Designing a minibinder against guanosine-3',5'-bis(diphosphate) 3'-pyrophosphohydrolase

The target is a segment of guanosine-3',5'-bis(diphosphate) 3'-pyrophosphohydrolase from Enterobacteriaceae, an enzyme that breaks down the stress signal ppGpp. The site is mostly helical, includes a short loop, and mixes hydrophobic side chains with histidines and acidic residues.

Target sequence: MYLFESLNQLIQNYLPEDQIKRLQQAYLVARDAHEGQTRSSGEPYITHPVAVACILAEMKLDYETLMAALLHDVIEDTPATYQDMEQLFGKALQSW

The starting design is a 64-residue minibinder with two helices: SREIRVKAKILISGLHVDRAGDRLINAIRAGDEEATRRHHRRFMRHLRELIRLAEELMEVRANQ

Co-folded model of the target and the binder:
């Protein structure tokens, strides 16, 4: 959870609390999906998407883009379903 | 400066990611399997470029 706190500090003042909670859930999903994976430098792989998300949050990119950055390698490199993507992307769950 | 130029590219790339994401979500909601795969590829292409730009900004800052 400490790793997410660096992102949390950046988004507290420009995203609503429900989006922050969803981003925290996306972080936990990404962390669990990357469990046991390391970068070539030796740190846990989850540090990479979090670092990217922090850069994007400094630029105040929207919540969906931050979510996508956290889940980038889950979407592409791990067996995540489109159903899980829809649940994590708020727009897919906002039915009209 | 290089940092300003990279930041501008990040903002532009973010717009492309957002548009491609909307198209992907619309294809999923429509149940259109072919469009979903097509828009997923486009979304991932734009997202990878955005990530590369964020990594470039990290490198620019580390060399200051």
């Amino acid at each position: 959870m400490y790793l997410f706190e660096s992102l949390n500090q950046l988004i507290q003042n420009y995203l609503p609390e429900d989006q922050i909670k969803r981003l925290q859930q996306a972080y936990l999903v990404a962390r669990d999906a990357h469990e046991g994976q390391t970068r070539s430098s030796g740190e846990p792989y989850i540090t990479h998407p979090v670092a990217v998300a922090c850069i994007l949050a400094e630029m105040k990119l929207d919540y969906e883009t931050l979510m996508a950055a956290l889940l980038h390698d889950v979407i592409e490199d791990t067996p995540a379903t489109y159903q899980d993507m829809e649940q994590l992307f708020g727009k897919a769950l906002q039915s009209w | 400066s290089r940092e300003i130029r990279v930041k501008a590219k990040i903002l532009i790339s973010g717009l492309h990611v957002d548009r491609a994401g909307d198209r992907l979500i619309n294809a999923i909601r429509a149940g259109d399997e072919e469009a979903t795969r097509r828009h997923h590829r486009r979304f991932m292409r734009h997202l990878r470029e955005l990530i590369r730009l964020a990594e470039e900004l990290m490198e620019v800052r580390a060399n200051q």

All structures and changes in binding described here come from computation, not from laboratory measurement. Each variant is compared with the parent sequence, meaning the best design up to that point.

Variant 1. What does F43S do in the binder's second helix? Result: Computed binding goes down. Binder Phe43 only grazes target Ala68 and Phe89, yet with serine there the complex can no longer be modelled with confidence. The ring may fill hydrophobic space or support the binder's own fold in a way a small polar group cannot. Phenylalanine stays.

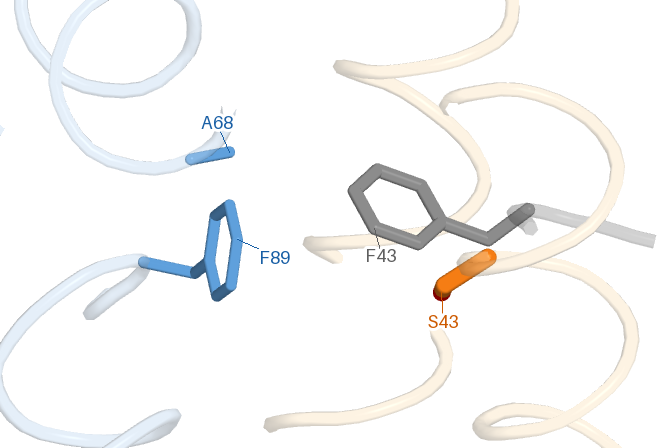
F43S near target Ala68 and Phe89, with the old side chain in gray, the new one in orange and target residues in blue. These views use one predicted model apiece and draw its polar contacts as dashes; the text follows the consensus of the predictions, so the two can differ.

Variant 2. How does G21L, in the first helix, fare? Result: The substitution is predicted to improve binding. Binder Gly21 has no consistent partner, whereas leucine rests against target Glu64 and Phe89. Binder Arg29 also gains a salt bridge to target Glu86. Leucine probably fills an empty space, covering the aromatic ring and the glutamate's nonpolar stem. G21L joins the parent sequence.

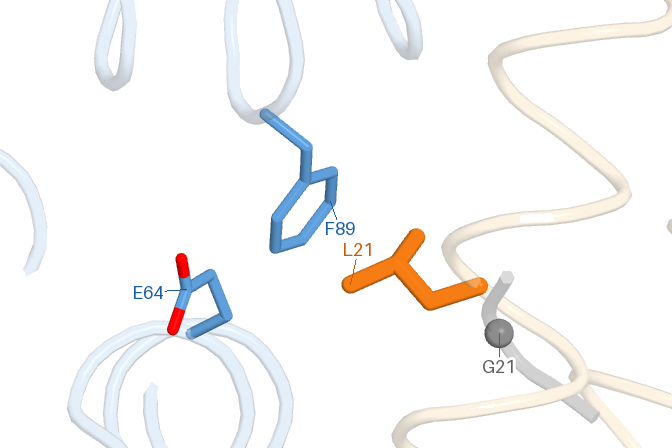
G21L beside target Glu64 and Phe89.

Variant 3. What follows from H40F in the second helix? Result: Computed binding goes up. Binder His40 lies against target Tyr82, and phenylalanine keeps that contact while also reaching target Ile75. Elsewhere, binder Arg29 now meets target Gly90. A wholly nonpolar ring plausibly suits the isoleucine and tyrosine better than a polar imidazole does. H40F is carried forward.

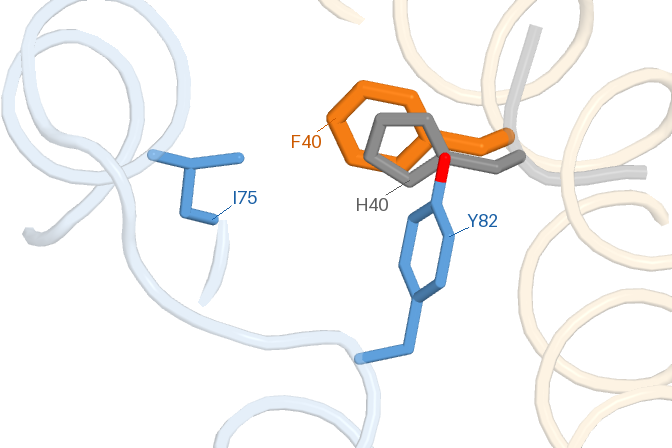
H40F with target Ile75 and Tyr82.

Variant 4. What happens with R29G in the first helix? Result: The change is expected to hurt. Binder Arg29 pairs with target Glu86 and leans on Gly90, while glycine only brushes target Tyr82. Binder Ile25 also loses target Phe89, and binder Thr36 and Phe40 lose Tyr82. The salt bridge may therefore help seat this whole end of the binder. Arginine is retained.

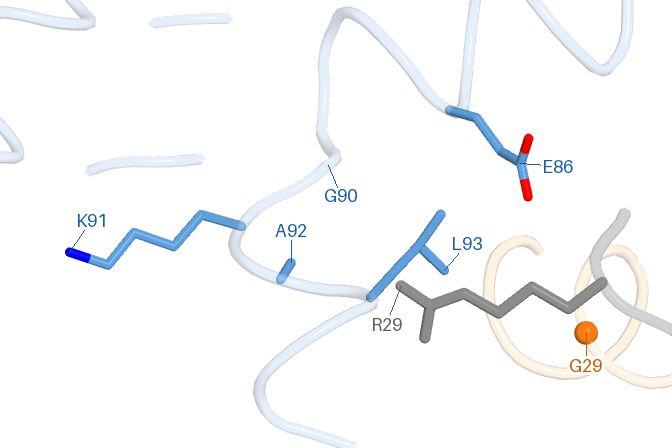
R29G with target Glu86 and the stretch from Gly90 to Leu93.

Variant 5. Does I10M, early in the first helix, make a difference? Result: This variant underperforms in silico and is set aside. Binder Ile10 touches target Met59 and Leu61, but methionine keeps only Met59, and the binder shifts position. Binder Lys7 and Leu11 leave target Met59, and binder Asp18 leaves target Asp62. New contacts with target Met85 and Trp96 apparently do not compensate. Isoleucine's compact branch may fit beside the loop better than a flexible chain.

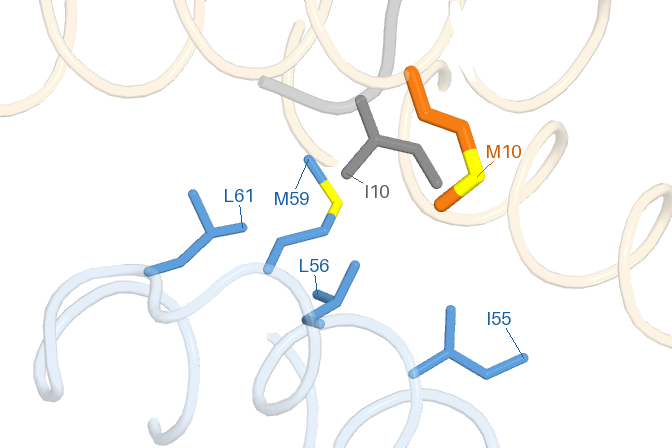
I10M among target Ile55, Leu56, Met59 and Leu61.

Variant 6. What does the charge reversal E55K do in the second helix? Result: It is predicted to be severely damaging. Binder Glu55 sits against target His48 and hydrogen-bonds to it, while the lysine variant has no reliable placement on the target. A positive charge may be unwelcome beside this histidine, though the swap alone cannot separate that from the loss of the bond. Glutamate remains.

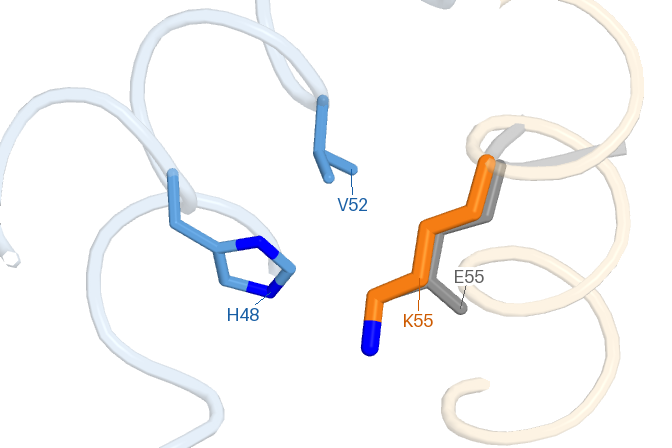
E55K near target His48 and Val52.

Variant 7. How about M58I, toward the end of the second helix? Result: The substitution is predicted to impair binding and is dropped. Binder Met58 covers target Ala51, Val52 and Ile55, of which isoleucine misses Val52. Binder Asp18 and Arg29 lose their packing against target Asp62 and Gly90, respectively, while binder Arg48 gains contact with target Glu76. Branching close to the backbone may sit awkwardly here, but the contacts do not settle the cause.

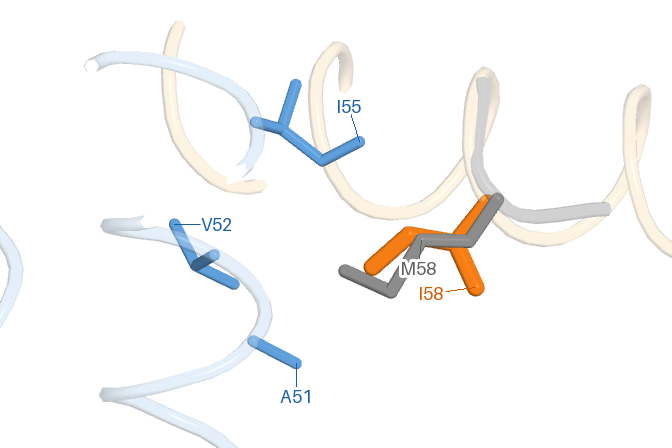
M58I beside target Ala51, Val52 and Ile55.

Variant 8. What is the effect of D18M, midway along the first helix? Result: It is predicted to be advantageous. Binder Asp18 hydrogen-bonds to target Thr65 but also presses its negative charge against target Asp62. Methionine gives up the bond and lies along target Asp62 and Glu64. Relief of charge repulsion, together with the added packing, probably outweighs the lost bond. D18M enters the parent sequence alongside G21L and H40F.

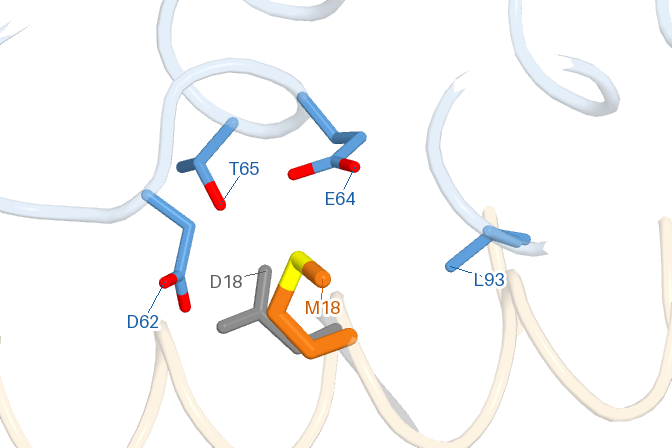
D18M with target Asp62, Glu64, Thr65 and Leu93.

Variant 9. What if the second helix takes the neutral substitution E55M? Result: Computed binding is about the same. Methionine still rests on target His48 but lacks the hydrogen bond made by binder Glu55. Binder Arg29 loses target Gln94, and binder Met44 loses target Ile75. The bond thus looks dispensable, which points to positive charge as the likelier problem with E55K. The parent sequence stands.

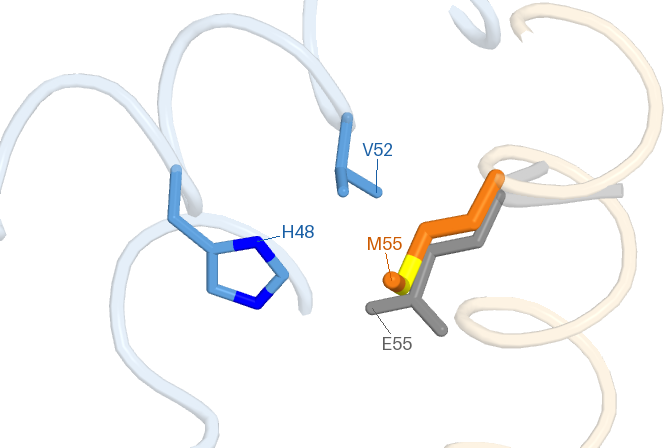
E55M next to target His48 and Val52.

Variant 10. Does R23K in the first helix matter? Result: The swap is predicted to be tolerated, with no clear gain. Neither arginine nor lysine at binder position 23 holds a lasting contact with the target. Both are positive and comfortable in helices, so presumably little changes. Arg23 stays.

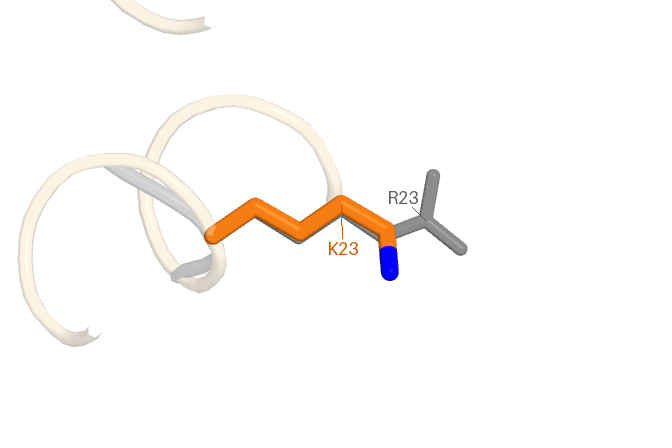
R23K, with no target residue close enough to be drawn.

Variant 11. What comes of N26Q, about one turn further along? Result: This variant matches the parent sequence in silico and is not adopted. Binder Asn26 has no regular partner on the target, and the longer glutamine finds none either. Binder Arg29 again loses target Gln94 at no evident cost, suggesting that this contact contributes little.

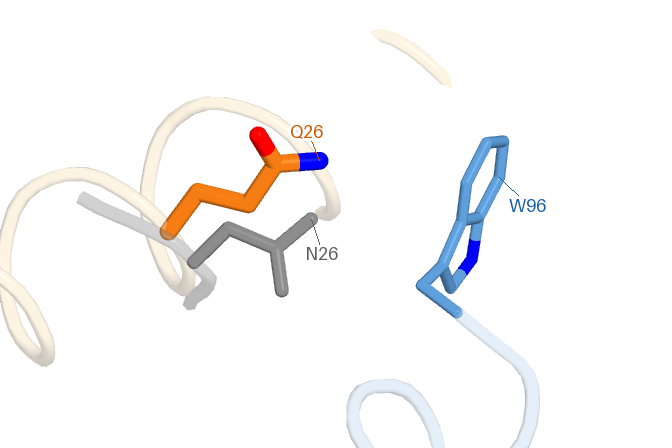
N26Q with target Trp96.

Variant 12. How does the design respond to L24P in the first helix? Result: Computed binding goes down sharply. Binder Leu24 only skims target Met85, and proline instead contacts target Phe89. However, binder Ile25 loses target Glu86, and binder Arg29 loses both its salt bridge to Glu86 and its hydrogen bond to the backbone of target Gly90. Proline cannot donate a backbone hydrogen bond, so it probably distorts the helix and displaces these neighbours. Leucine is kept.

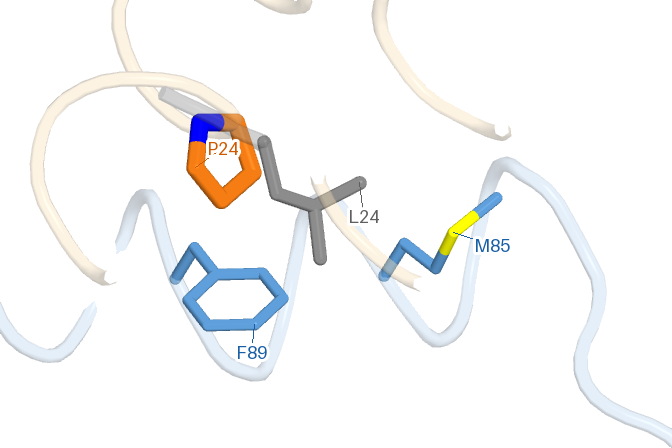
L24P near target Met85 and Phe89.

Variant 13. What does G14L, also in the first helix, bring? Result: It is expected to hurt badly. Binder Gly14 makes only faint contact with target Leu61 and Thr65, and with leucine no dependable complex emerges. Unlike position 21, this glycine seems to mark a close approach with no room for a bulky side chain. It stays in place.

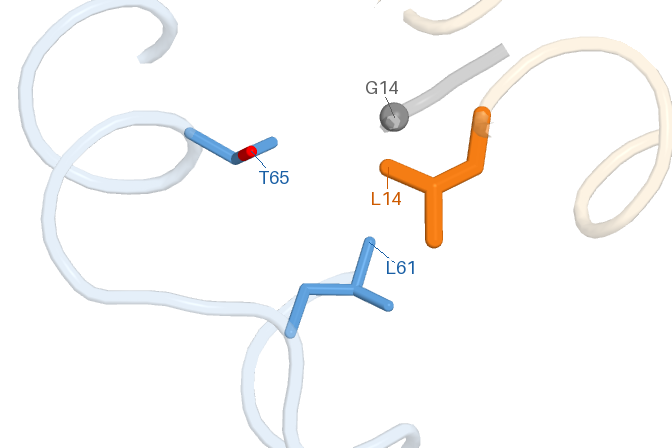
G14L beside target Leu61 and Thr65.

Variant 14. Does R48K in the second helix alter the picture? Result: Computed binding holds roughly steady. Binder Arg48 forms a salt bridge with target Glu76, whereas lysine has no persistent contact, and binder Arg29 parts from target Gln94. This bridge appears to add little, perhaps because water competes for the charges. The substitution is not carried forward.

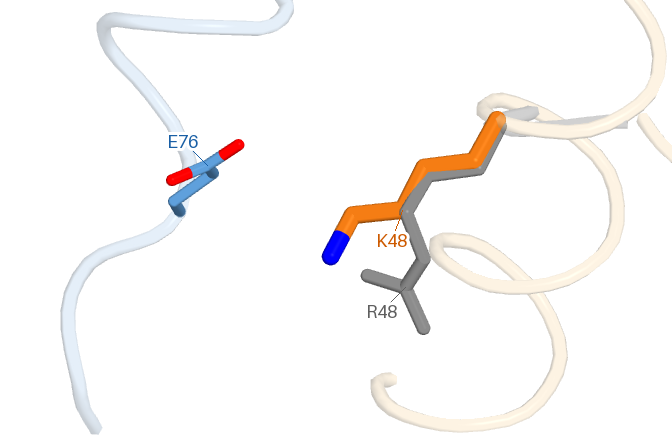
R48K with target Glu76.

Variant 15. What about L47K, in the middle of the second helix? Result: The change is predicted to impair binding greatly. Binder Leu47 nestles against target Ala68 and His72, and the lysine variant cannot be placed with confidence. The likely reason is the cost of burying a charge where a hydrophobic side chain fits. Leucine remains.

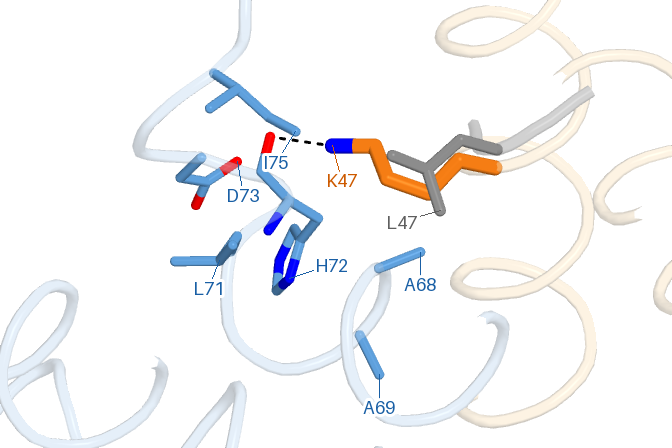
L47K among target Ala68, Ala69, Leu71, His72, Asp73 and Ile75.

Variant 16. How does M58L in the second helix compare? Result: It is predicted to be tolerated, about level with the parent sequence, which keeps methionine. Leucine holds target Ala51 and Ile55 but misses Val52, and binder Arg29 loses target Gln94. Because isoleucine also misses Val52, that loss alone cannot explain M58I. Side-chain shape, or leucine's greater ease in a helix, is a more plausible distinction.

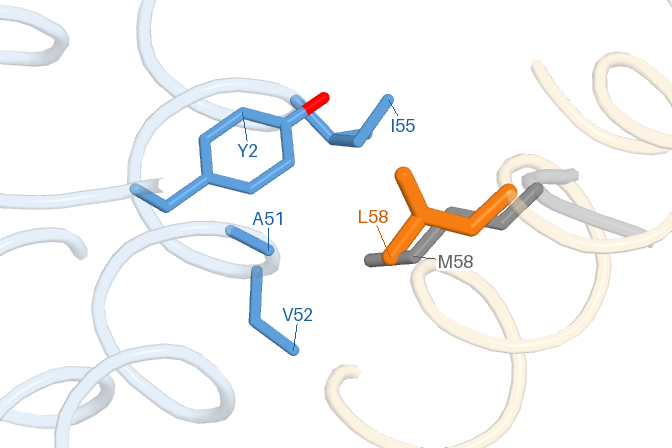
M58L with target Tyr2, Ala51, Val52 and Ile55.

The best design carries D18M/G21L/H40F. It far outperforms the starting design in silico, and its interface is predicted with confidence.

Final sequence: SREIRVKAKILISGLHVMRALDRLINAIRAGDEEATRRHFRRFMRHLRELIRLAEELMEVRANQ

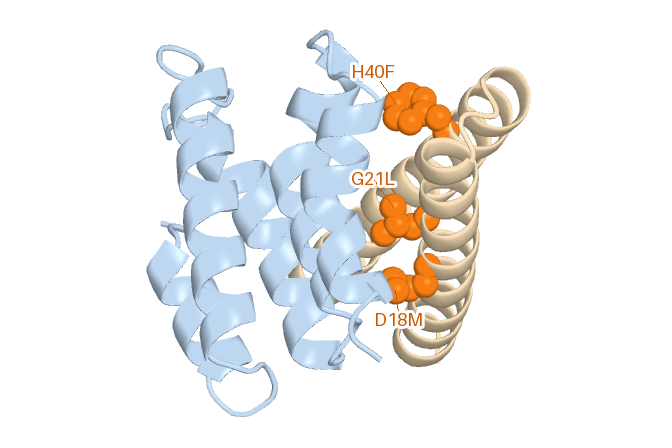
The whole final complex, with the target in pale blue, the binder in pale orange and the side chains that differ from the start as orange spheres.

For this target, the predictions favor a broad hydrophobic face with selected polar contacts. On the binder's first helix, that means a compact Ile10 against target Met59 and Leu61, an uncharged Met18 beside target Asp62 and Glu64, and a nonpolar Leu21 on target Phe89. Binder Arg29 supplies a long, positive partner for target Glu86.

On the second helix, they favor aromatic rings at binder positions 40 and 43, the first against target Ile75 and Tyr82 and the second against target Ala68 and Met85. Binder Leu47 provides hydrophobic packing on target Ala68 and His72, and either methionine or leucine suits binder position 58. Binder positions 23, 26 and 48 accept conservative swaps, and position 55 takes glutamate or methionine.

In the binder, the predictions argue against bulk at 14, an acid at 18, proline at 24, lysine at 47 or 55, methionine at 10, isoleucine at 58, and stripping back the side chains at 29 or 43. Even a residue that scarcely meets the target can be sensitive to substitution.